# Designing an antibody Fv against a YgjP-like metallopeptidase domain

A proline, set in a loop between aromatic residues and a valine, marks this site on a YgjP-like metallopeptidase domain-containing protein from Bacillota. A nearby helix and loops bearing tyrosines, a histidine and lysines make up most of the remaining surface. The binder is an antibody Fv. Every structure here, and every gain, loss or tie, is a computed estimate and not a measurement.

Target sequence: MVCMREYNKERLRKAIELWYREEGVRIIKDRVEHYLKFYPVKPRSIKVKEQKRRWGSCTYYNDLLFNWRCIMAPLKVVDYIVVHEMTHMVHKDHSKNYWNFVSKIIPNYKEQKMWLKENGIIMDI

Starting Fv: VH: EVQLVESGGGLVQPGGSLRLSCAASGYTFSSYVIHWVRQAPGKGLEWVGYNYAPIDYTNYNEKFKGRFTISSDKSKNTAYLQMNSLRAEDTAVYYCSRQQYSGSLAYWGQGTLVTVSS VL: DIQMTQSPSSLSASVGDRVTITCRASQAIYRKLAWYQQKPGKAPKLLIYSASSLQTGVPSRFSGSGSGTDFTLTISSLQPEDFATYYCQEIYTDPWTFGQGTKVEIK

This is the structural model for those sequences.
């Protein structure tokens, strides 16, 4: 009885996680596609995977990587994460020029940045 | 065929101002970065800055910030370099160039000469 | 700012020679490096982008190599039209910096 209940609970968690991962790939790639028109360079690759304590990254070769857990945030926050990493294709650090670029795409980006600071640690299943 | 034509160069006295234009054709102006690069007589190439028209983003070499202003007008397919408080050391050929997606400067105008002299 | 140092500043070579020009960055720029050719009175012409990629319309005798800080432009068999000044440029971080140039002259 108890073992069967725990087995079914674990299967449910894995099914929910798989659904989030699949939706995360779809949503994040859709948002990247939406923002491509704002960038003078293109990513080499776009990947969505499991990560802890990071929402995304951009390599020196313009490979974009996103944490699927990003979709647990409101869409405006997902967009901010996408733009945050895509802007690293133009500026390698968080300089004044980096944030000036972000602000041209998301003028109110500070709201989404604050949301992540306050809520990011609870985005798990 | 991508074409870039600079204009507005000439003789100007120290302390003066001059506006350079870069007329673009043969591509969607609003999709690409336009750079300004200068070359003093007998010297190498020096990056001035760029404008990215789709989001009206401008980036400058700090050496010129405050004196030079880079802008564009999408309705005229034209980029601009406004130069103020000109000095003798600003004497150079000024080029505009269109960036390609790799970030490199694939297309160049012929250049326009600016001479700053009394 | 990143300093880009080219070597040599000038060289003399004969038609058919293999010519090698080097460019060194003061810090890692990975593959964010371009090579340009400039003839007197003309605008620069892009030869190589992303350190080693040949620009469309550029003859295959031109090649680029390197990553990180040390980069090389090679002309495998120098032709009469290749006598020019060559510049490298980093596009890794602002300000975007050119090397000082290498003049290739006929011997």
């Amino acid at each position: 009885m108890v073992c069967m209940r725990e087995y079914n609970k674990e299967r449910l968690r894995k099914a929910i996680e798989l659904w989030y991962r699949e939706e995360g790939v779809r949503i994040i790639k859709d948002r990247v596609e939406h923002y491509l028109k704002f960038y003078p360079v293109k990513p080499r690759s776009i990947k969505v995977k499991e990560q802890k304590r990071r929402w995304g990254s951009c390599t020196y070769y313009n490979d974009l990587l996103f944490n699927w857990r990003c979709i647990m945030a409101p869409l405006k926050v997902v967009d901010y994460i996408v733009v945050h990493e895509m802007t690293h294709m133009v500026h390698k650090d968080h300089s004044k020029n980096y944030w000036n670029f972000v602000s041209k795409i998301i003028p109110n980006y500070k709201e989404q940045k604050m949301w992540l600071k306050e809520n990011g640690i609870i985005m798990d299943i | 065929e991508v074409q870039l034509v600079e204009s507005g160069g000439g003789l100007v006295q120290p302390g003066g101002s001059l506006r350079l234009s870069c007329a673009a054709s043969g591509y969607t102006f609003s999709s690409y970065v336009i750079h300004w690069v200068r070359q003093a007589p007998g010297k190498g190439l020096e990056w001035v800055g760029y404008n990215y028209a789709p989001i009206d983003y401008t980036n400058y070499n700090e050496k010129f910030k405050g004196r030079f202003t880079i802008s564009s007008d999408k309705s005229k397919n034209t980029a601009y370099l406004q130069m103020n408080s000109l000095r003798a050391e600003d004497t150079a050929v000024y080029y505009c160039s269109r960036q390609q997606y790799s970030g490199s400067l694939a297309y160049w105008g012929q250049g326009t000469l600016v001479t700053v002299s009394s | 700012d990143i300093q880009m140092t080219q070597s040599p500043s000038s060289l003399s070579a004969s038609v058919g020679d293999r010519v090698t020009i080097t460019c060194r960055a003061s810090q890692a720029i990975y593959r964010k490096l371009a090579w340009y050719q400039q003839k007197p009175g003309k605008a620069p012409k892009l030869l190589i982008y992303s350190a080693s990629s040949l620009q469309t319309g550029v003859p295959s005798r031109f090649s680029g190599s390197g990553s990180g800080t040390d980069f090389t432009l090679t002309i495998s068999s120098l032709q009469p039209e290749d006598f020019a000044t060559y510049y490298c440029q980093e596009i890794y971080t602002d300000p975007w910096t050119f090397g000082q140039g290498t003049k290739v002259e006929i011997k």

Binder residues carry H: for the heavy chain or L: for the light chain, and residues without a prefix belong to the target. Numbering runs sequentially along each chain and follows no antibody scheme.

In the starting model, H:V33, H:Y52 and H:Y101 surround the proline, P40. H:I55 lies against F38, F101, K104 and I105, while H:Y57 reaches H91, N97, N100 and F101. The light chain covers Y60, Y61 and K92, and L:D94 hydrogen-bonds to N97. Each mutant is made from the running best and compared with it, beginning with this design.

1. What does H:Y52I/L:Y30M do? Result: The mutant ranks far lower and is dropped. In CDR-H2, H:Y52 rests on F38, Y39, P40 and F101 and hydrogen-bonds to the Y39 backbone. In CDR-L1, L:Y30 rests on Y60. With both rings replaced, the Fv cannot be placed reliably, so the new contacts are unknown and neither change can be singled out.

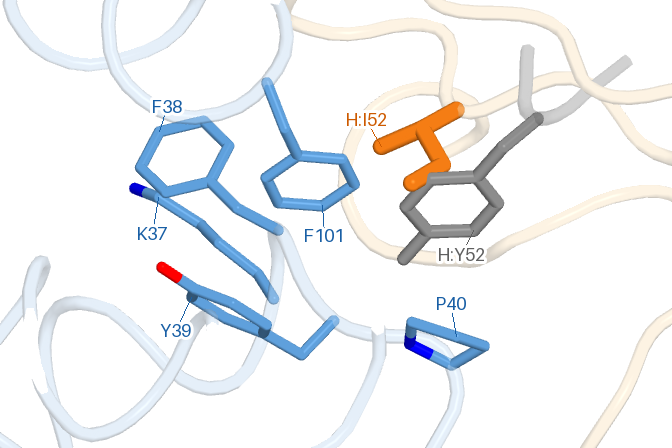
H:Y52I is shown with K37, F38, Y39, P40 and F101, with the old side chain gray, the new one orange and target residues blue. Here and below, any dashes link polar atoms that lie close in one sampled model; some don't hold up in repeat predictions, and the text doesn't count them.

2. How does H:V33A, in CDR-H1, fare? Result: The modelled interaction gets stronger, and this becomes the running best. Valine presses on P40, whereas alanine only grazes it. H:Y52 gains a hydrogen bond to the K37 backbone, H:Q99 gains one to the P40 backbone, and L:Y30 reaches Y61, although H:Y101 loses touch with P40. The smaller side chain probably lets the target loop settle more comfortably.

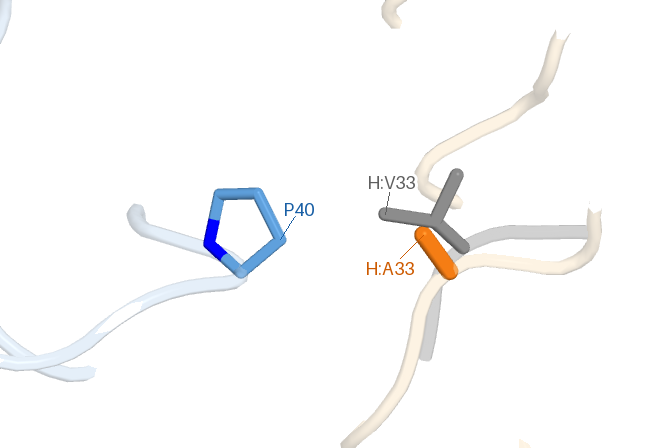
H:V33A is shown beside P40.

3. What follows from H:Y52F/L:R31E? Result: The mutant is predicted to bind more tightly, and both changes are carried forward. H:F52 keeps the packing on F38, Y39 and P40 but, lacking a hydroxyl, gives up the backbone hydrogen bonds to K37 and Y39. In CDR-L1, glutamate lies on Y61 as arginine did. L:K32 gains a hydrogen bond to the Y60 backbone, while L:Y30 leaves Y61. Reversing the charge may suit this lysine-rich site, but either change could account for the gain.

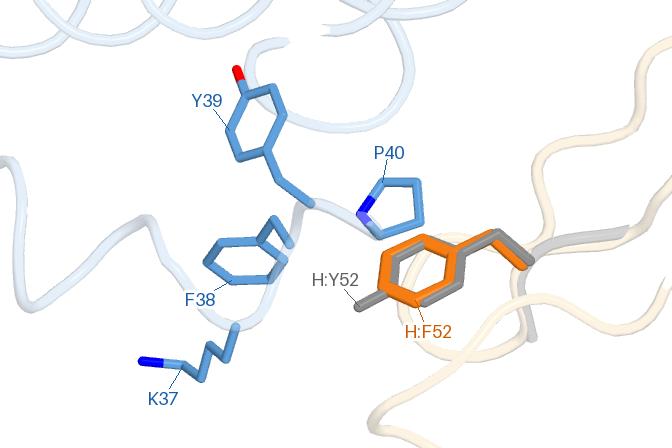
H:Y52F is shown with K37, F38, Y39 and P40.

4. How does H:Y50L/L:Y92M compare? Result: It ranks lower and is set aside. H:Y50, in CDR-H2, only brushes V90, and leucine finds no lasting contact. In CDR-L3, methionine still covers Y60 and K92. The clearer losses lie elsewhere: H:Y57 lets go of N100 and the N97 backbone, and L:D94 loses its hydrogen bond to N97. One or both of the replaced tyrosines may help position these neighbours against the helix.

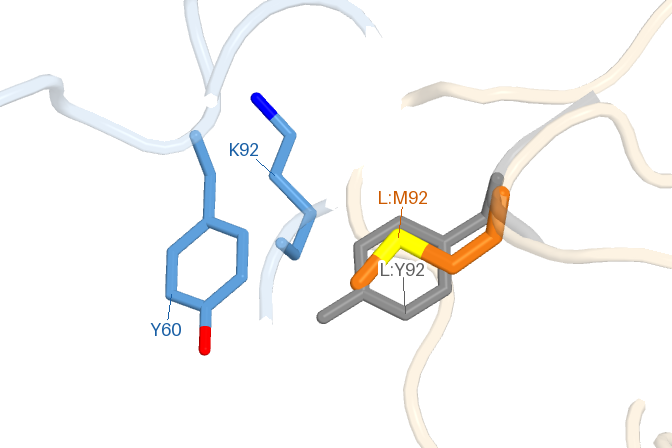
L:Y92M is shown with Y60 and K92.

5. What is the effect of H:F52Y/H:Q100N? Result: The modelled interaction gets weaker, so the running best stands. Tyrosine restores the hydrogen bonds to the K37 and Y39 backbone with the same packing. In CDR-H3, asparagine skims P40 just as glutamine does. These contacts do not explain the decline, but they show that added hydrogen bonds need not mean a higher rank.

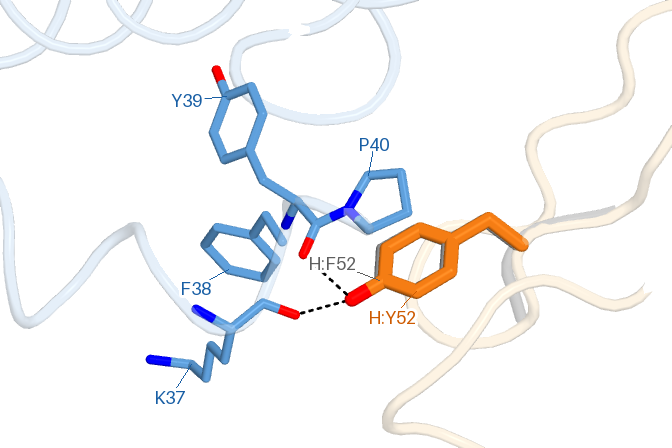
H:F52Y is shown with K37, F38, Y39 and P40.

6. What happens with H:Y101F/L:Y92F? Result: The pair is predicted to be harmless, ranking about level, and is not adopted. H:F101, in CDR-H3, still leans on K42, and L:F92 still lies against Y60 and K92. Both positions seem to use the ring, which can pack along a lysine's hydrocarbon stem, with little need for the hydroxyl.

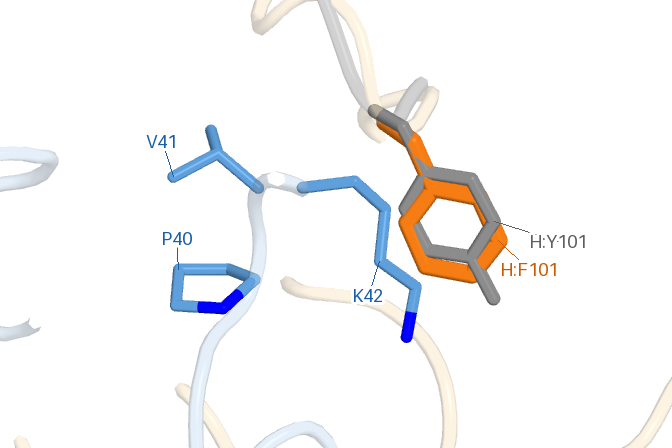
H:Y101F is shown with P40, V41 and K42.

7. Where does H:F52Y/H:Y101D rank? Result: It ranks below the running best and is discarded. H:Y52 again makes its backbone hydrogen bonds. Aspartate stays against K42, but despite their opposite charges no salt bridge appears. The smaller packing surface may cost something, though the accompanying tyrosine could also be responsible.

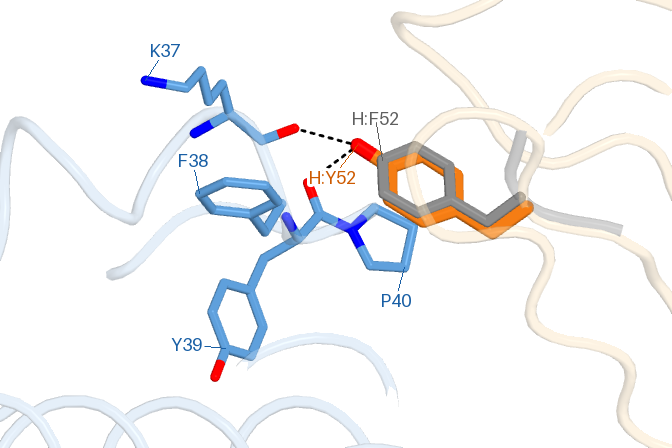
H:F52Y is drawn against K37, F38, Y39 and P40.

8. What comes of H:Q100E/L:E31D? Result: The changes are predicted to be helpful together, and both join the running best. H:E100 remains at the fringe of P40, and L:D31 lies on Y61 as glutamate did, so the contacts offer no explanation. The added negative charge might complement nearby lysines such as K42, or the shorter aspartate might fit better.

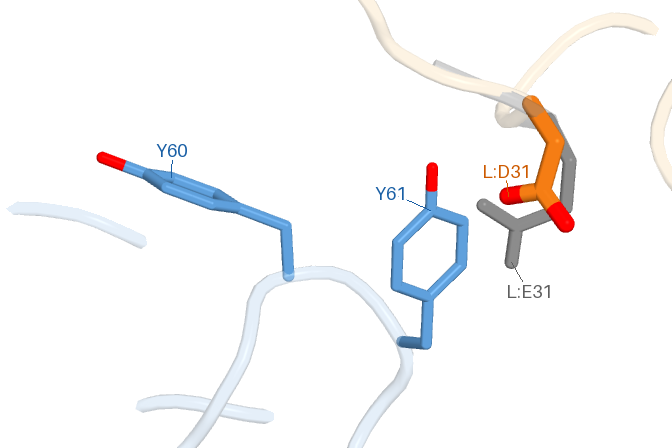
L:E31D is shown with Y60 and Y61.

9. How does H:A33L fare? Result: It is predicted to bind much more weakly, and alanine stays. Leucine packs against P40, which alanine hardly reaches. Since this change comes alone, and alanine also outranks valine, the likely reading is that bulk here crowds the proline and keeps its loop from seating well.

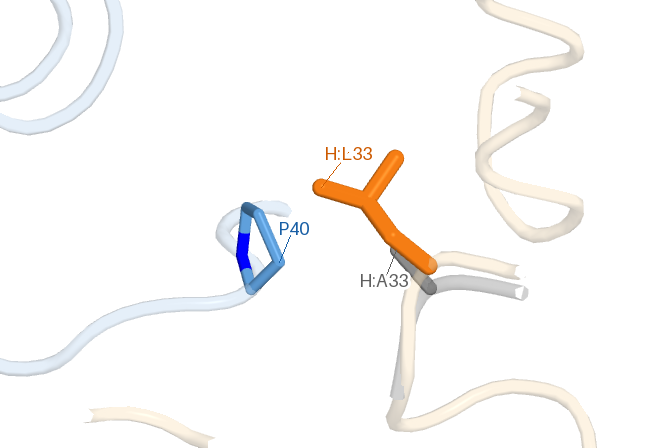
H:A33L is shown beside P40.

10. What does L:Y30G/L:D31K do? Result: The mutant ranks lower and is not kept. Glycine gives up most of the ring's contact with Y60, while lysine still lies on Y61. L:K32 loses its hydrogen bond to the Y60 backbone, and L:D94 gains one to H91. Lost packing, a more flexible loop and the return of positive charge are all plausible causes.

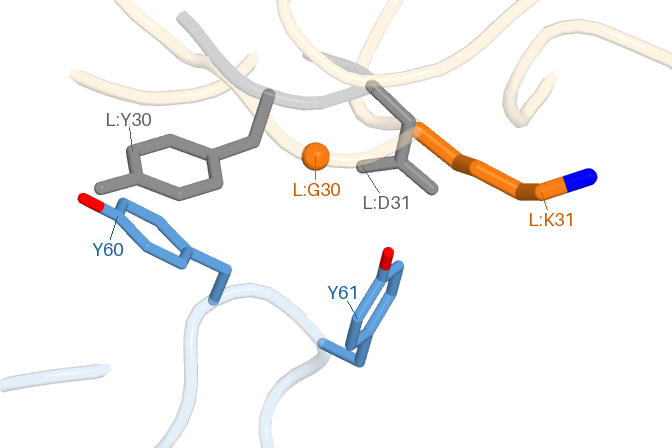
L:Y30G and L:D31K are shown with Y60 and Y61.

11. What is the outcome of H:A33I/H:F52M? Result: The mutant falls far below the running best and is dropped. The changes put a branched side chain beside P40 and remove the ring that covers F38, Y39 and P40. No dependable binding pose emerges, so new contacts cannot be read. The outcome fits crowding at H:33, though methionine may contribute.

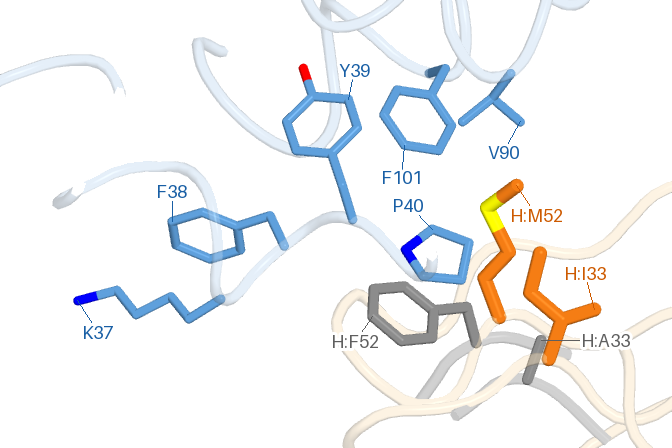
H:F52M and H:A33I are shown with K37, F38, Y39, P40, V90 and F101.

12. How does H:Y101I/L:D94P compare? Result: The modelled interaction gets much weaker, and neither change is kept. Isoleucine maintains contact with K42. In CDR-L3, proline cannot make aspartate's hydrogen bond to N97 and only grazes H91. L:K32 moves away from the like-charged K92, but any relief is evidently insufficient. The lost bond and proline's constraint on the backbone are reasonable suspects, as is the missing ring at H:101.

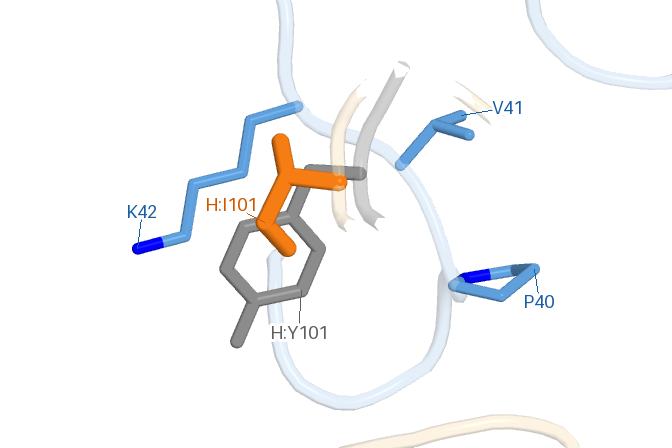
H:Y101I is shown with P40, V41 and K42.

13. What happens with H:Y57H/L:K32R? Result: The pair is predicted to be very harmful, leaving the running best in place. In CDR-H2, histidine keeps tyrosine's hydrogen bond to H91 and its packing on F101, but loses N100 and the bond to the N97 backbone. In CDR-L1, arginine retains the Y60 backbone bond and adds one to N62, while staying near the positive K92. H:D56 also gains a backbone hydrogen bond to K104. These additions may fail to offset the shorter ring's reduced hold on the helix.

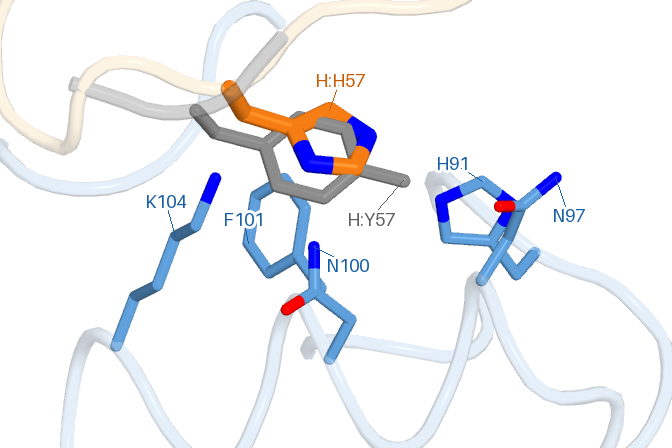
H:Y57H is shown with H91, N97, N100, F101 and K104.

14. What follows from H:Y57T/H:N59S? Result: This mutant ranks much lower and is set aside. Threonine touches F101 and K104 but loses N100 and the hydrogen bonds to H91 and N97. Further along CDR-H2, serine gives up asparagine's faint contact with H91 and N97. The H:D56 backbone again bonds to K104. Threonine has a hydroxyl, but apparently lacks the reach to place it where tyrosine does.

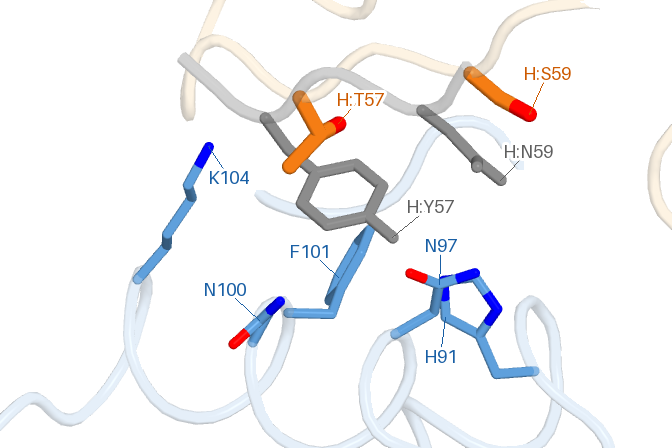
H:Y57T and H:N59S are shown with H91, N97, N100, F101 and K104.

15. What is the effect of H:F52L/H:Y57V? Result: Predicted binding is far weaker, and the mutant is discarded. Leucine keeps P40 and reaches F101 but leaves F38 and Y39. Valine touches only K104, abandoning all of tyrosine's contacts. L:K32 also draws away from the Y60 backbone and K92. Every replacement of H:Y57 accompanies a large drop, which suggests that this tyrosine matters, although it is never changed alone.

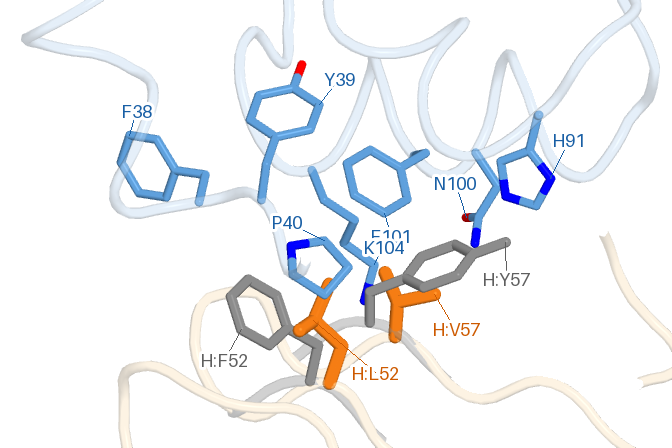
H:Y57V and H:F52L are shown with F38, Y39, P40, H91, N100, F101 and K104.

16. Where does H:F52Y/H:Y101L rank? Result: It ranks lower and is not carried forward. Tyrosine regains the K37 and Y39 backbone bonds, and leucine stays on K42, so the contacts reveal no clear cause. Each return to H:Y52 comes in a lower-ranked mutant, perhaps because burying the hydroxyl costs more than its bonds repay. Each also includes a CDR-H3 change, here the loss of a ring, so that remains an inference.

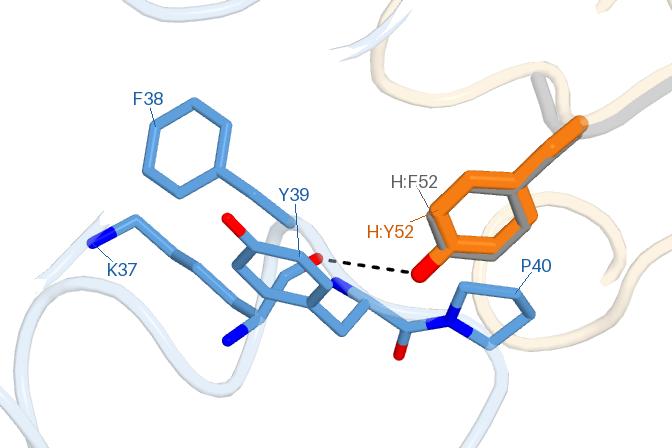
H:F52Y appears alongside K37, F38, Y39 and P40.

17. How does L:Y92W fare? Result: The modelled interaction is essentially unchanged, and tyrosine is retained. Tryptophan covers Y60 and K92 as tyrosine does, while L:K32 loses its hydrogen bond to the Y60 backbone. The position appears to have room for a larger ring without any net benefit.

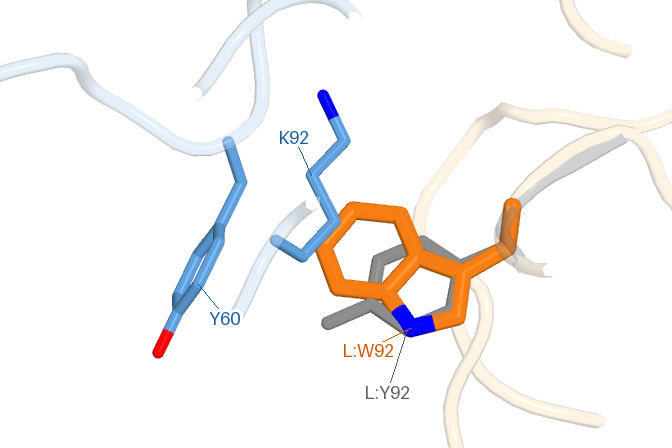
L:Y92W is shown with Y60 and K92.

The best design overall is mutant 8, which carries H:V33A/H:Y52F/H:Q100E/L:R31D relative to the start. It ranks far above the starting Fv, and its interface is predicted with confidence.

Final Fv: VH: EVQLVESGGGLVQPGGSLRLSCAASGYTFSSYAIHWVRQAPGKGLEWVGYNFAPIDYTNYNEKFKGRFTISSDKSKNTAYLQMNSLRAEDTAVYYCSRQEYSGSLAYWGQGTLVTVSS VL: DIQMTQSPSSLSASVGDRVTITCRASQAIYDKLAWYQQKPGKAPKLLIYSASSLQTGVPSRFSGSGSGTDFTLTISSLQPEDFATYYCQEIYTDPWTFGQGTKVEIK

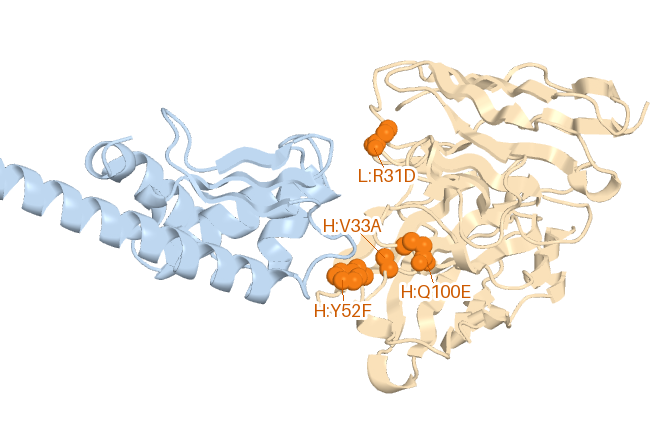
The whole final complex is shown with the target pale blue, the binder pale orange and the side chains that differ from the start as orange spheres.

What does this target want from a binder? Around P40, the predictions favor a small side chain at H:33, the preference best supported by single changes, and an aromatic ring at H:52, probably phenylalanine, to cover F38, Y39 and P40. Along the helix they favor tyrosine at H:57, which packs on N100 and F101 while hydrogen-bonding to H91 and the N97 backbone. L:D94 supports it with a bond to N97. H:I55 supplies hydrophobic packing throughout, but is never varied.

Elsewhere, the higher-ranked designs keep rings at H:101 against K42, at L:30 against Y60, and at L:92 against Y60 and K92, where tyrosine, phenylalanine and tryptophan all appear acceptable. They also carry acidic residues at L:31 and H:100, although these arrive only in paired changes.

The predictions argue against bulk at H:33 and, with less certainty about individual causes, against removing the interface rings, placing proline at L:94 or restoring positive charge at L:31. An extra contact or hydrogen bond is not by itself a sign of tighter predicted binding.